# Fitting a nanobody to a bacterial response regulatory domain

The site on this bacterial response regulatory domain-containing protein poses a mixed chemical problem: its helices and loops place hydrophobic side chains beside charged ones. A binder has to cover the greasy surface while accommodating polar groups that would otherwise be surrounded by water.

Target sequence: MGERIGERIKVLLVEDDGDSRELLAELLELDFEVITAADGVAGLRAFEDDHPDVVVTDESLPGMCGTALAQEVKSRQPKAGVVLVSGYSNVDSGYCDVVLRKPIDVERLSAVVGSLGEAARH

Starting nanobody (VHH) sequence: EVQLVESGGGLVQPGGSLTLSCAASGFTISDYNLAWYRQAPGKKRELVAAIFIDGSTKYMDSVKGRFTISRDNAKNSVYLQMNSLRAEDTAVYYCARIDPEREVIESWGQGTLVTVSS

The predicted pose of the binder on its target:
């Protein structure tokens, strides 16, 4: 017996590559409510409009980069989880809760998002 | 040469059961994440279930408790057991191989049709 109580964790996925964005969103949607954006400016607007629990952002984005997006997210909602995905080993991650290196381990990404999303909701 | 061949589709009544199979060749299924997708006429293709390299599984909400994805590494095959079928499960079902490093779908099968009708 046991029923899920409450809403699914809401994730904003910010990724400029359309094929990767679509696949990652589909995989995350198995566990989460997912919204997507193709760049950091659209990502910040989506964050402000939809109030996701967790933001997953690529570091290299056109316009506003992922670390700048993380800073803007934390200034608006310090409890929101931020996951930065990067191909670089040395990344300024001061506003990110978790940094995951490419290539992405989807199982680990899902676990991190779940943990941060729960924390964002108390 | 990588191949995925789905089979086991057919016509079933609502509430019925069906087992889909996906025979893989040209690669070892335990090295990849694998998934079943479906596409109903006029609808977007949707991810139904996934089985990950570590053996864990995930399902879309509408099939949880009714569908089970599994694999048999010895037979290099993936299965989808579908129980308590509903009209909305009518679709062509596809087996897909996901490259864990590239985060893209590299290969699809031809599909097998499942029709749930009275």
């Amino acid at each position: 017996m046991g029923e899920r109580i409450g809403e699914r964790i809401k994730v904003l996925l910010v990724e400029d590559d359309g094929d990767s964005r679509e696949l990652l969103a589909e995989l995350l949607e198995l566990d989460f409510e997912v919204i997507t954006a193709a760049d950091g400016v659209a990502g910040l607007r989506a964050f402000e409009d939809d109030h996701p629990d967790v933001v997953v952002t690529d570091e290299s984005l056109p316009g506003m980069c992922g670390t700048a997006l993380a800073q803007e997210v934390k200034s608006r909602q310090p409890k929101a989880g931020v996951v930065l995905v990067s191909g670089y080993s040395n990344v300024d991650s001061g506003y990110c809760d978790v940094v995951l290196r490419k290539p992405i381990d989807v199982e680990r990404l899902s676990a991190v998002v779940g943990s941060l999303g729960e924390a964002a909701r108390h | 040469e990588v191949q995925l061949v789905e089979s086991g589709g057919g016509l079933v009544q609502p509430g019925g059961s069906l087992t889909l199979s996906c025979a893989a060749s040209g690669f070892t299924i335990s090295d990849y994440n694998l998934a079943w997708y479906r596409q109903a006429p006029g609808k977007k293709r949707e991810l139904v279930a996934a089985i990950f390299i570590d053996g864990s599984t995930k399902y879309m909400d509408s099939v949880k408790g009714r569908f089970t994805i599994s694999r048999d590494n010895a037979k290099n095959s993936v299965y989808l057991q579908m129980n308590s079928l509903r009209a909305e499960d009518t679709a062509v079902y596809y087996c897909a191989r996901i490259d864990p490093e590239r985060e893209v779908i590299e290969s699809w099968g031809q599909g097998t049709l499942v029709t749930v009708s009275s």

All structures and outcomes here are computed predictions, not laboratory measurements. Numbering runs sequentially along each chain and follows no antibody scheme.

At the start, the binder's framework residues Y37 and L47 meet the target helix carrying E26, L27 and L30. Of the binder's variable loops, CDR2 reaches target L30, D31, V106 and E107, while CDR3 lies against target L23, P103 and I104. Every substitution is in the binder, and each mutant is built from and compared with the current lead, the best design so far.

## CDR3 and the target loop around I104

Could P100M/E101M/E103V weaken the interaction with the target?

Prediction: Unlikely; it should strengthen it greatly. Binder P100 only grazes target I104, whereas M100 lies against target L27, P103, I104 and V106 and forms a backbone-to-backbone hydrogen bond with I104. Unlike proline, methionine offers a backbone NH and a long, flexible side chain. Binder M101 keeps the contact with target P103 and adds K102. Binder V103 trades glutamate's hydrogen bond to the target I104 backbone for one from its own backbone to target S20, and binder R45 gains a salt bridge with target E26.

Better hydrophobic coverage probably helps, although the credit belongs to the set. This mutant becomes the current lead.

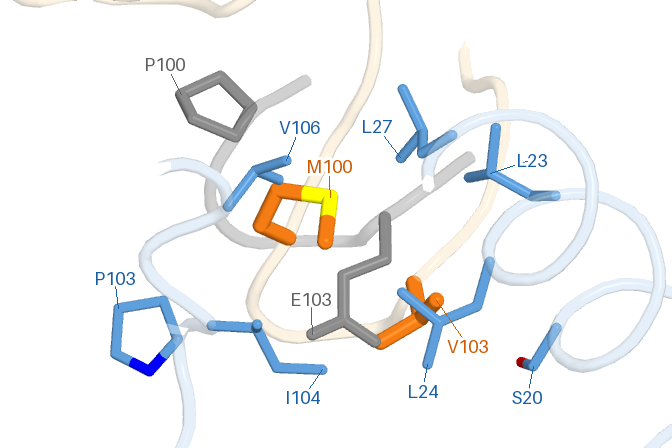
E103V and P100M near target S20, L27, P103, I104 and V106, with old side chains gray, new ones orange and target residues blue. Only one of the repeated predictions is pictured each time, with dashes for its possible hydrogen bonds; the text goes by what most predictions agree on, which may be fewer bonds.

Does M100F/V103H/V104G make the nanobody bind the target better?

Prediction: No, it is expected to bind far worse. The mutant cannot be placed reliably on the target, so its contacts are unknown. Rings replace the well-packed binder M100 and V103, and glycine may loosen the loop, but no single cause can be assigned.

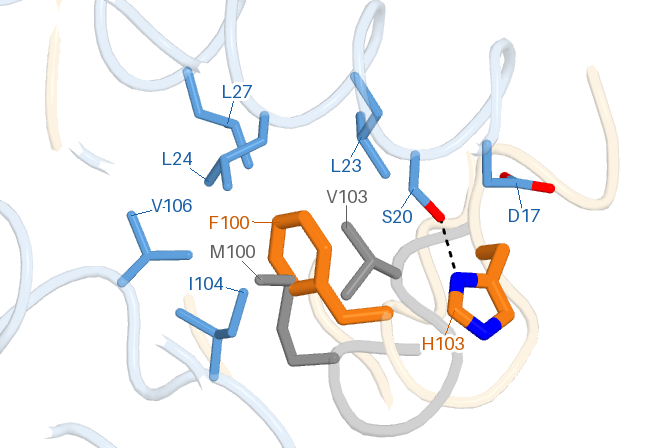
M100F and V103H beside target S20, L23, L24, L27, I104 and V106.

Is binding increased, decreased or unchanged by M100V?

Prediction: Sharply decreased in the model. Of methionine's partners, valine keeps only target V106, losing L27, P103, I104 and the backbone hydrogen bond. Binder M101 also leaves target K102, and binder V103 loses its bond to target S20 while gaining contact with L23. A short, branched side chain seems unable to span this patch, and the neighboring residues appear to shift with it.

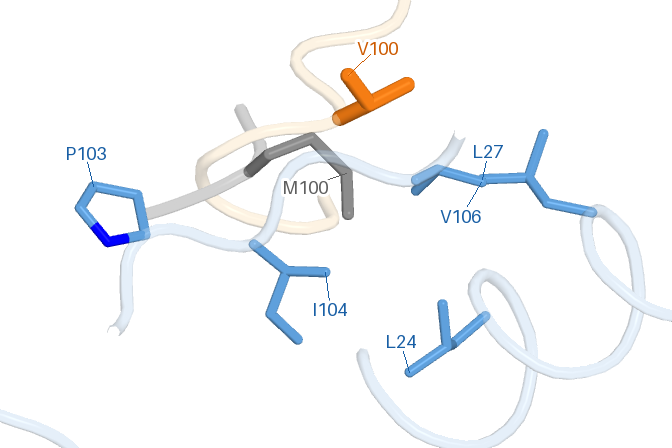
M100V among target L24, L27, P103, I104 and V106.

## The CDR loops facing target S20, L23 and E107

Could N33S/S56T/I105V weaken the interaction?

Prediction: Unlikely; modelled binding stays similar. Binder S33 gives up a faint contact with target V106, binder T56 rests against target E107 without serine's hydrogen bond, and binder V105 draws back from target L23. The salt bridge from binder R45 to target E26 also goes, as does binder F52's contact with target E107. These changes may each be minor, or they may cancel. The current lead stays.

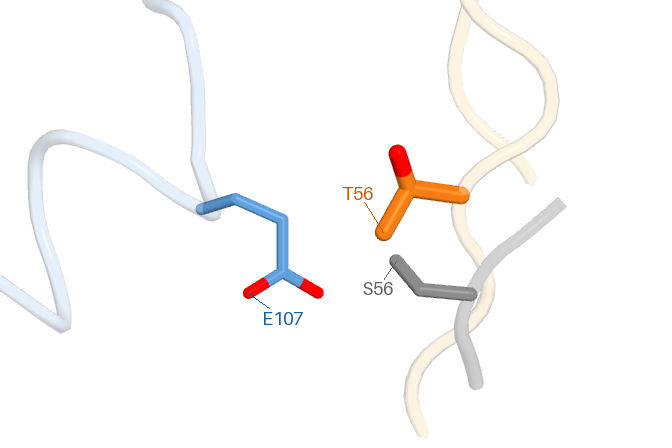
S56T next to target E107.

Does V103W improve binding?

Prediction: No, computed binding is worse. Tryptophan reaches target L23, L24, L27, I104 and V106, and hydrogen-bonds to the I104 backbone in place of S20. Meanwhile binder M100 loses target L27 and I104, including its backbone bond. The large ring appears to compete with methionine for the same surface, so its gains come at a neighbor's expense.

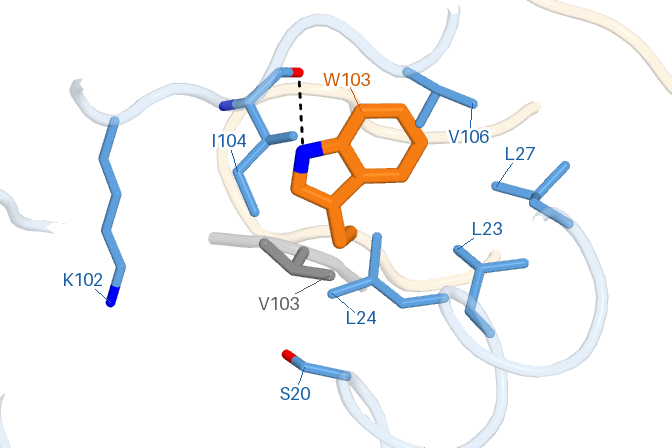
V103W amid target S20, L23, L24, L27, I104 and V106.

How should the effect of V103R on binding be classified: increased, decreased or unchanged?

Prediction: Decreased, by a large predicted margin. Arginine forms a salt bridge with target E15 but also brings its positive charge close to target K102. Its backbone no longer bonds to target S20, binder M100 loses its bond to target I104, and binder M101 leaves target K102. Bulk and repulsion plausibly outweigh the new ion pair.

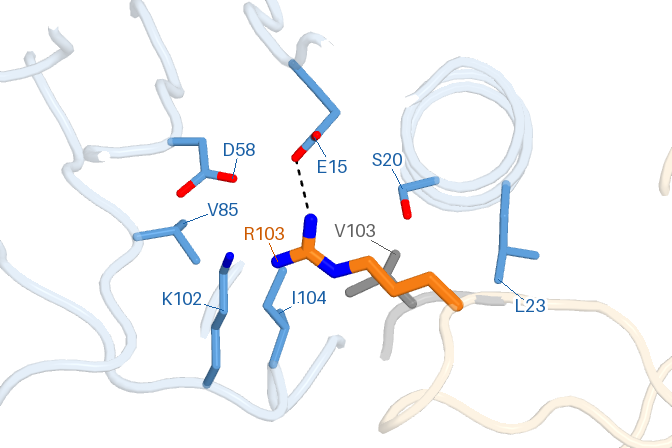
V103R with target E15, S20, K102 and I104.

Could V103I loosen the hold on the target?

Prediction: Unlikely; the hold is expected to stay similar. Isoleucine preserves the backbone bond to target S20 and the packing against S20 and I104, and adds target L23 and L24. There seems to be room for the extra carbon but no clear reward, and the current lead keeps valine.

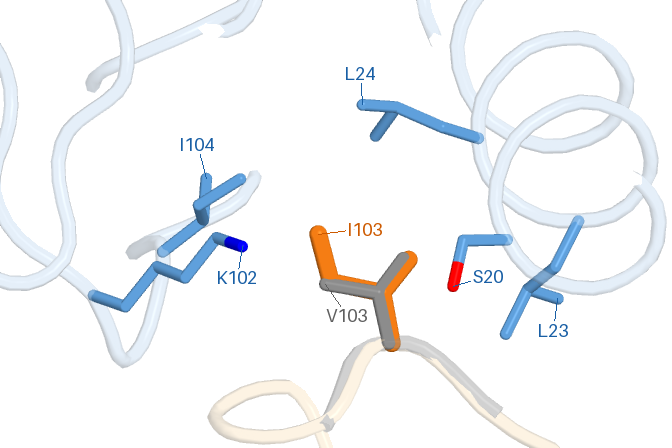
V103I near target S20, L23, L24 and I104.

Does S56D make the nanobody bind better?

Prediction: No, it is predicted to bind worse. Binder S56 hydrogen-bonds to target E107. Aspartate still touches that glutamate, but loses the bond and sets one negative charge beside another, which is the likely cost.

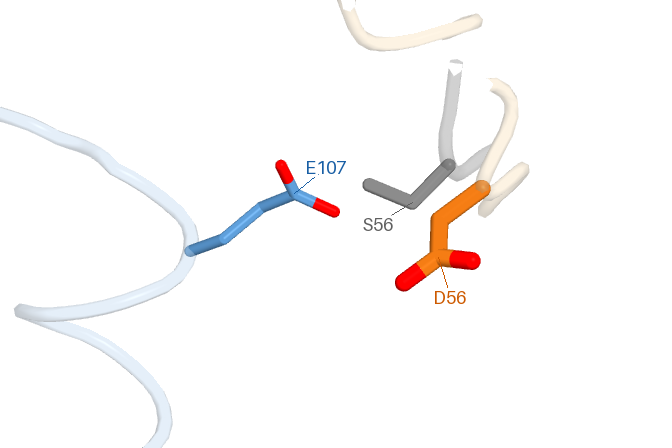
S56D facing target E107.

## CDR2 and CDR3 around target V106

Does D54R/M100W/M101H leave binding increased, decreased or unchanged?

Prediction: Greatly decreased, as modelled. Binder R54 gains a salt bridge with target E107, which aspartate only brushes. However, binder W100 settles on target L23, L27 and V106, giving up P103, I104 and the backbone bond. Binder H101 keeps target P103 but loses K102, and binder V103 loses its bond to target S20. The rearranged CDR3 probably outweighs the better charge pairing, though the substitutions are not tested separately.

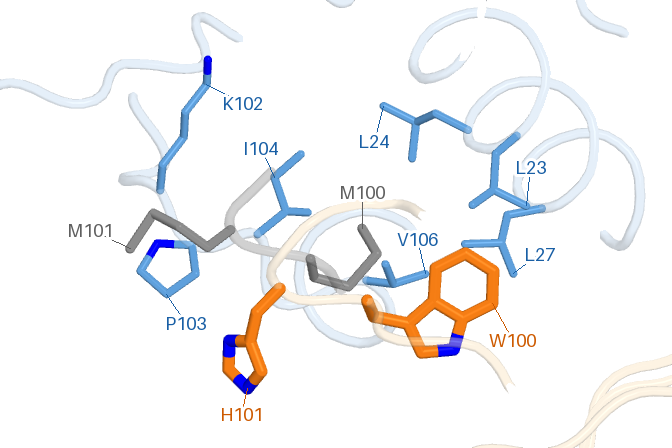
M100W and M101H beside target L23, L27, K102, P103, I104 and V106.

Could S56Y/I98M/V103H weaken the interaction?

Prediction: Unlikely; predicted binding is about the same. Binder Y56 replaces a hydrogen bond with packing against target V106 and E107, and binder M98 covers target L23 as isoleucine does. Binder H103 leaves target S20 and lies against L24 and I104. Elsewhere, binder K58 gains a hydrogen bond to target S110, while binder D54 approaches the similarly charged target D105. Gains and losses may balance, and nothing is carried forward.

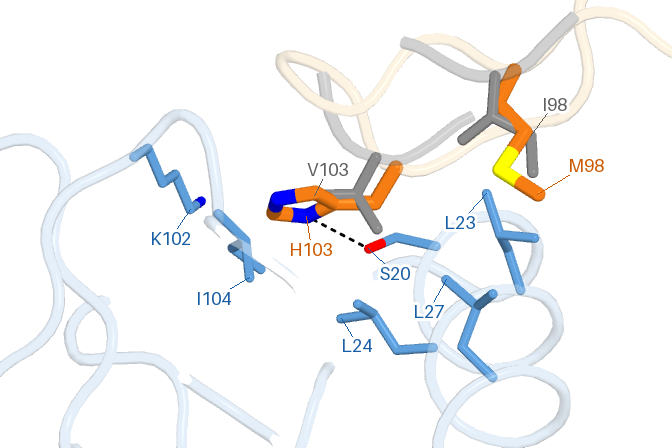
V103H and I98M near target S20, L23, L24 and I104.

Does F52Y/K58H/M101R give better binding?

Prediction: No, weaker binding is expected. Binder H58 makes a hydrogen bond to target D31 where lysine makes a salt bridge. Binder Y52 loses target L27, binder R101 loses target K102, and binder S56 no longer bonds to target E107. With losses in both loops, no one substitution can be blamed.

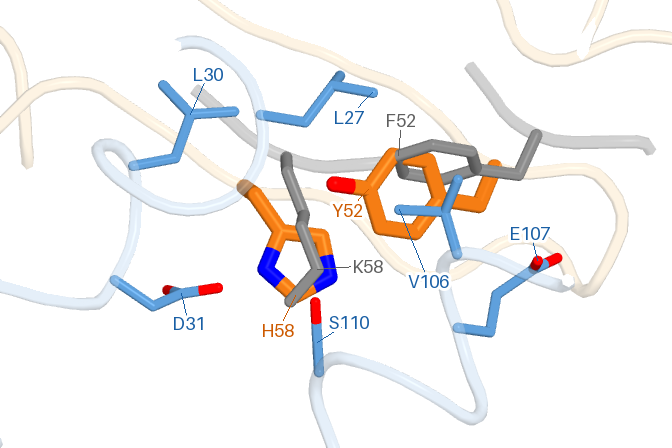
F52Y and K58H with target L27, L30, D31, V106 and E107.

## CDR3 along the target helix carrying L23

Is binding increased, decreased or unchanged by I105V alone?

Prediction: Increased, according to the model. Binder I105 rests against target L23, which the shorter valine hardly reaches, and the salt bridge from binder R45 to target E26 disappears. These contacts do not explain the gain. The same substitution brings no benefit alongside N33S/S56T, suggesting that those partners offset it. This mutant becomes the current lead, adding I105V to P100M/E101M/E103V.

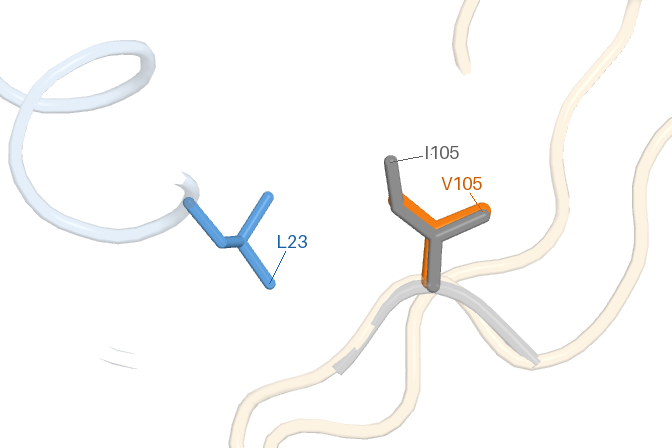
I105V beside target L23.

Could V104I weaken the interaction?

Prediction: Unlikely; computed binding stays similar. Binder V104 only skims target D19, S20 and L23, and isoleucine skims just L23. A conservative change at so marginal a contact probably has little to act on, and valine stays.

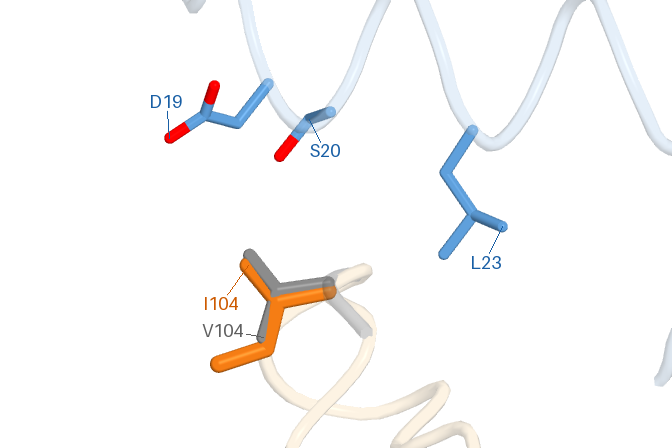
V104I near target D19, S20 and L23.

Does V103T make the nanobody bind better?

Prediction: No, binding is expected to stay about the same. Threonine resembles valine in shape and keeps both the backbone bond to target S20 and the packing against S20 and L24. Binder M100 loses target L27 and its bond to target I104, binder M101 leaves target K102, and binder F52 picks up target L27. Losing the M100 backbone bond is therefore not always costly. The current lead is retained.

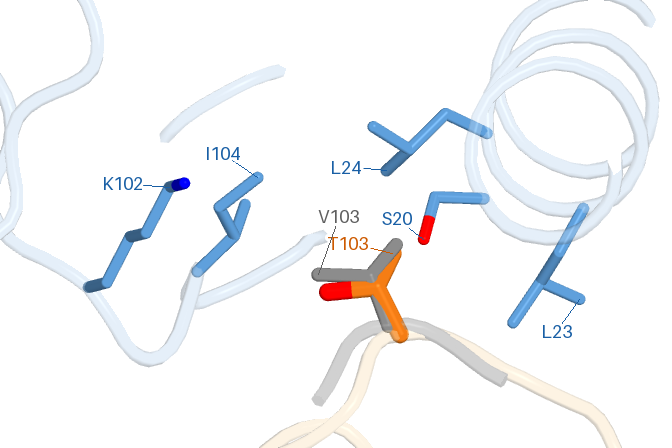
V103T among target S20, L23, L24, K102 and I104.

With binder V105 now in place, is binding increased, decreased or unchanged by V103I?

Prediction: Essentially unchanged in the model. Isoleucine keeps valine's contacts with target S20 and L24 and adds target K102 and I104. Once again, extra packing here brings no clear advantage, and the substitution is not kept.

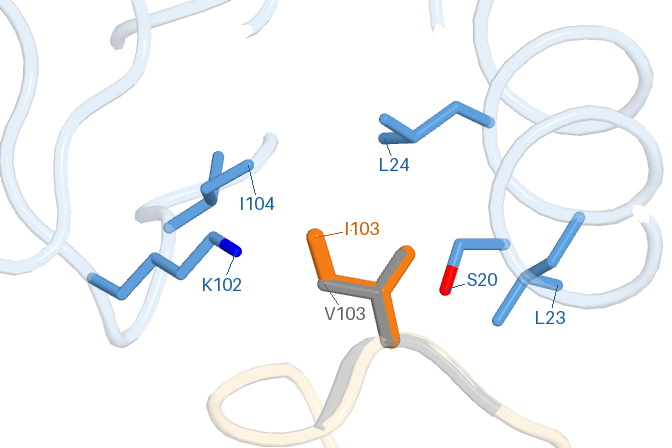
V103I beside target S20, L24, K102 and I104.

## The CDR loops around target L27 and V106

Could N33L weaken the interaction?

Prediction: Yes, it likely does. In CDR1, binder N33 grazes target V106, while leucine grazes target L27. The larger changes lie elsewhere: binder Y37 stops packing against target E26, binder M100 loses its backbone bond to target I104, and binder M101 leaves target K102. Leucine may disturb how its neighbors sit while adding little of its own.

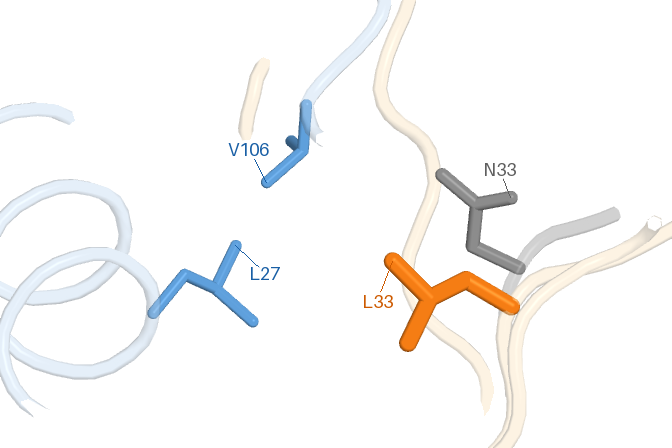
N33L near target L27 and V106.

Does S56R/K58Y/M101L improve binding?

Prediction: No, predicted binding is far worse. No dependable bound arrangement emerges, so new contacts cannot explain the result. The replaced binder residues supply a hydrogen bond to target E107, a salt bridge with target D31 and packing against target K102 and P103. Disturbing them together may be too much.

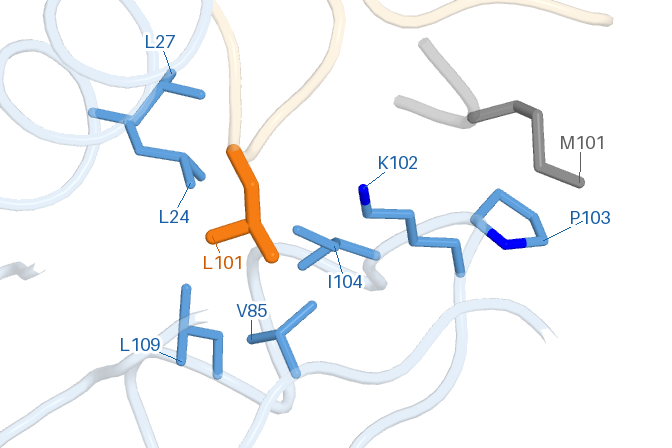
M101L laid onto the current lead's pose, near target K102, P103 and I104.

## The whole interface

The best design overall carries P100M/E101M/E103V/I105V. It is predicted to bind far better than the starting nanobody, and its interface is modelled with confidence.

Final sequence: EVQLVESGGGLVQPGGSLTLSCAASGFTISDYNLAWYRQAPGKKRELVAAIFIDGSTKYMDSVKGRFTISRDNAKNSVYLQMNSLRAEDTAVYYCARIDMMRVVVESWGQGTLVTVSS

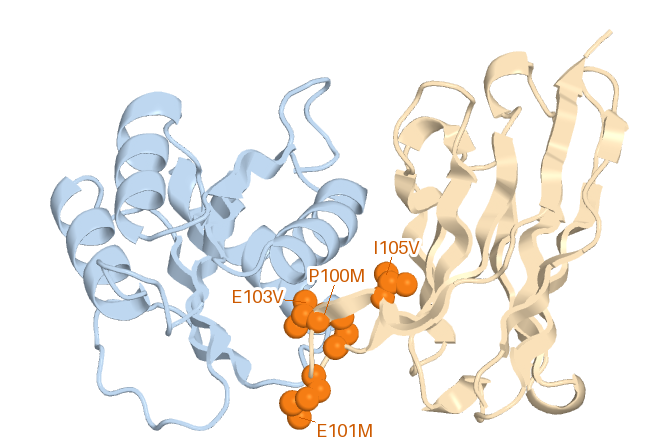
The final complex, with the target pale blue, the binder pale orange and side chains that differ from the start shown as orange spheres.

The predictions favor a hydrophobic CDR3 whose side chains share the surface without crowding. Binder position 100 suits a long, flexible methionine that spans target L27, I104 and V106. Valine there is much poorer, and aromatic rings appear only in combinations that fare badly. Binder M101 covers target K102 and P103, although its contribution is never isolated. Binder position 103 suits a compact, branched valine, isoleucine or threonine, with its backbone bonded to target S20. At binder position 105, valine is favored over isoleucine.

Around this core, the favored design keeps binder Y37 and L47 against the target helix and binder F52 against target V106 and E107. It also matches polar partners: binder S56 with target E107, binder K58 with target D31, and binder D61 with target R8.

In the binder, the predictions argue against tryptophan or arginine at 103, aspartate at 56 and leucine at 33. They also caution against judging a substitution by its own new contacts, since added packing or a new salt bridge can come with losses at the residues beside it.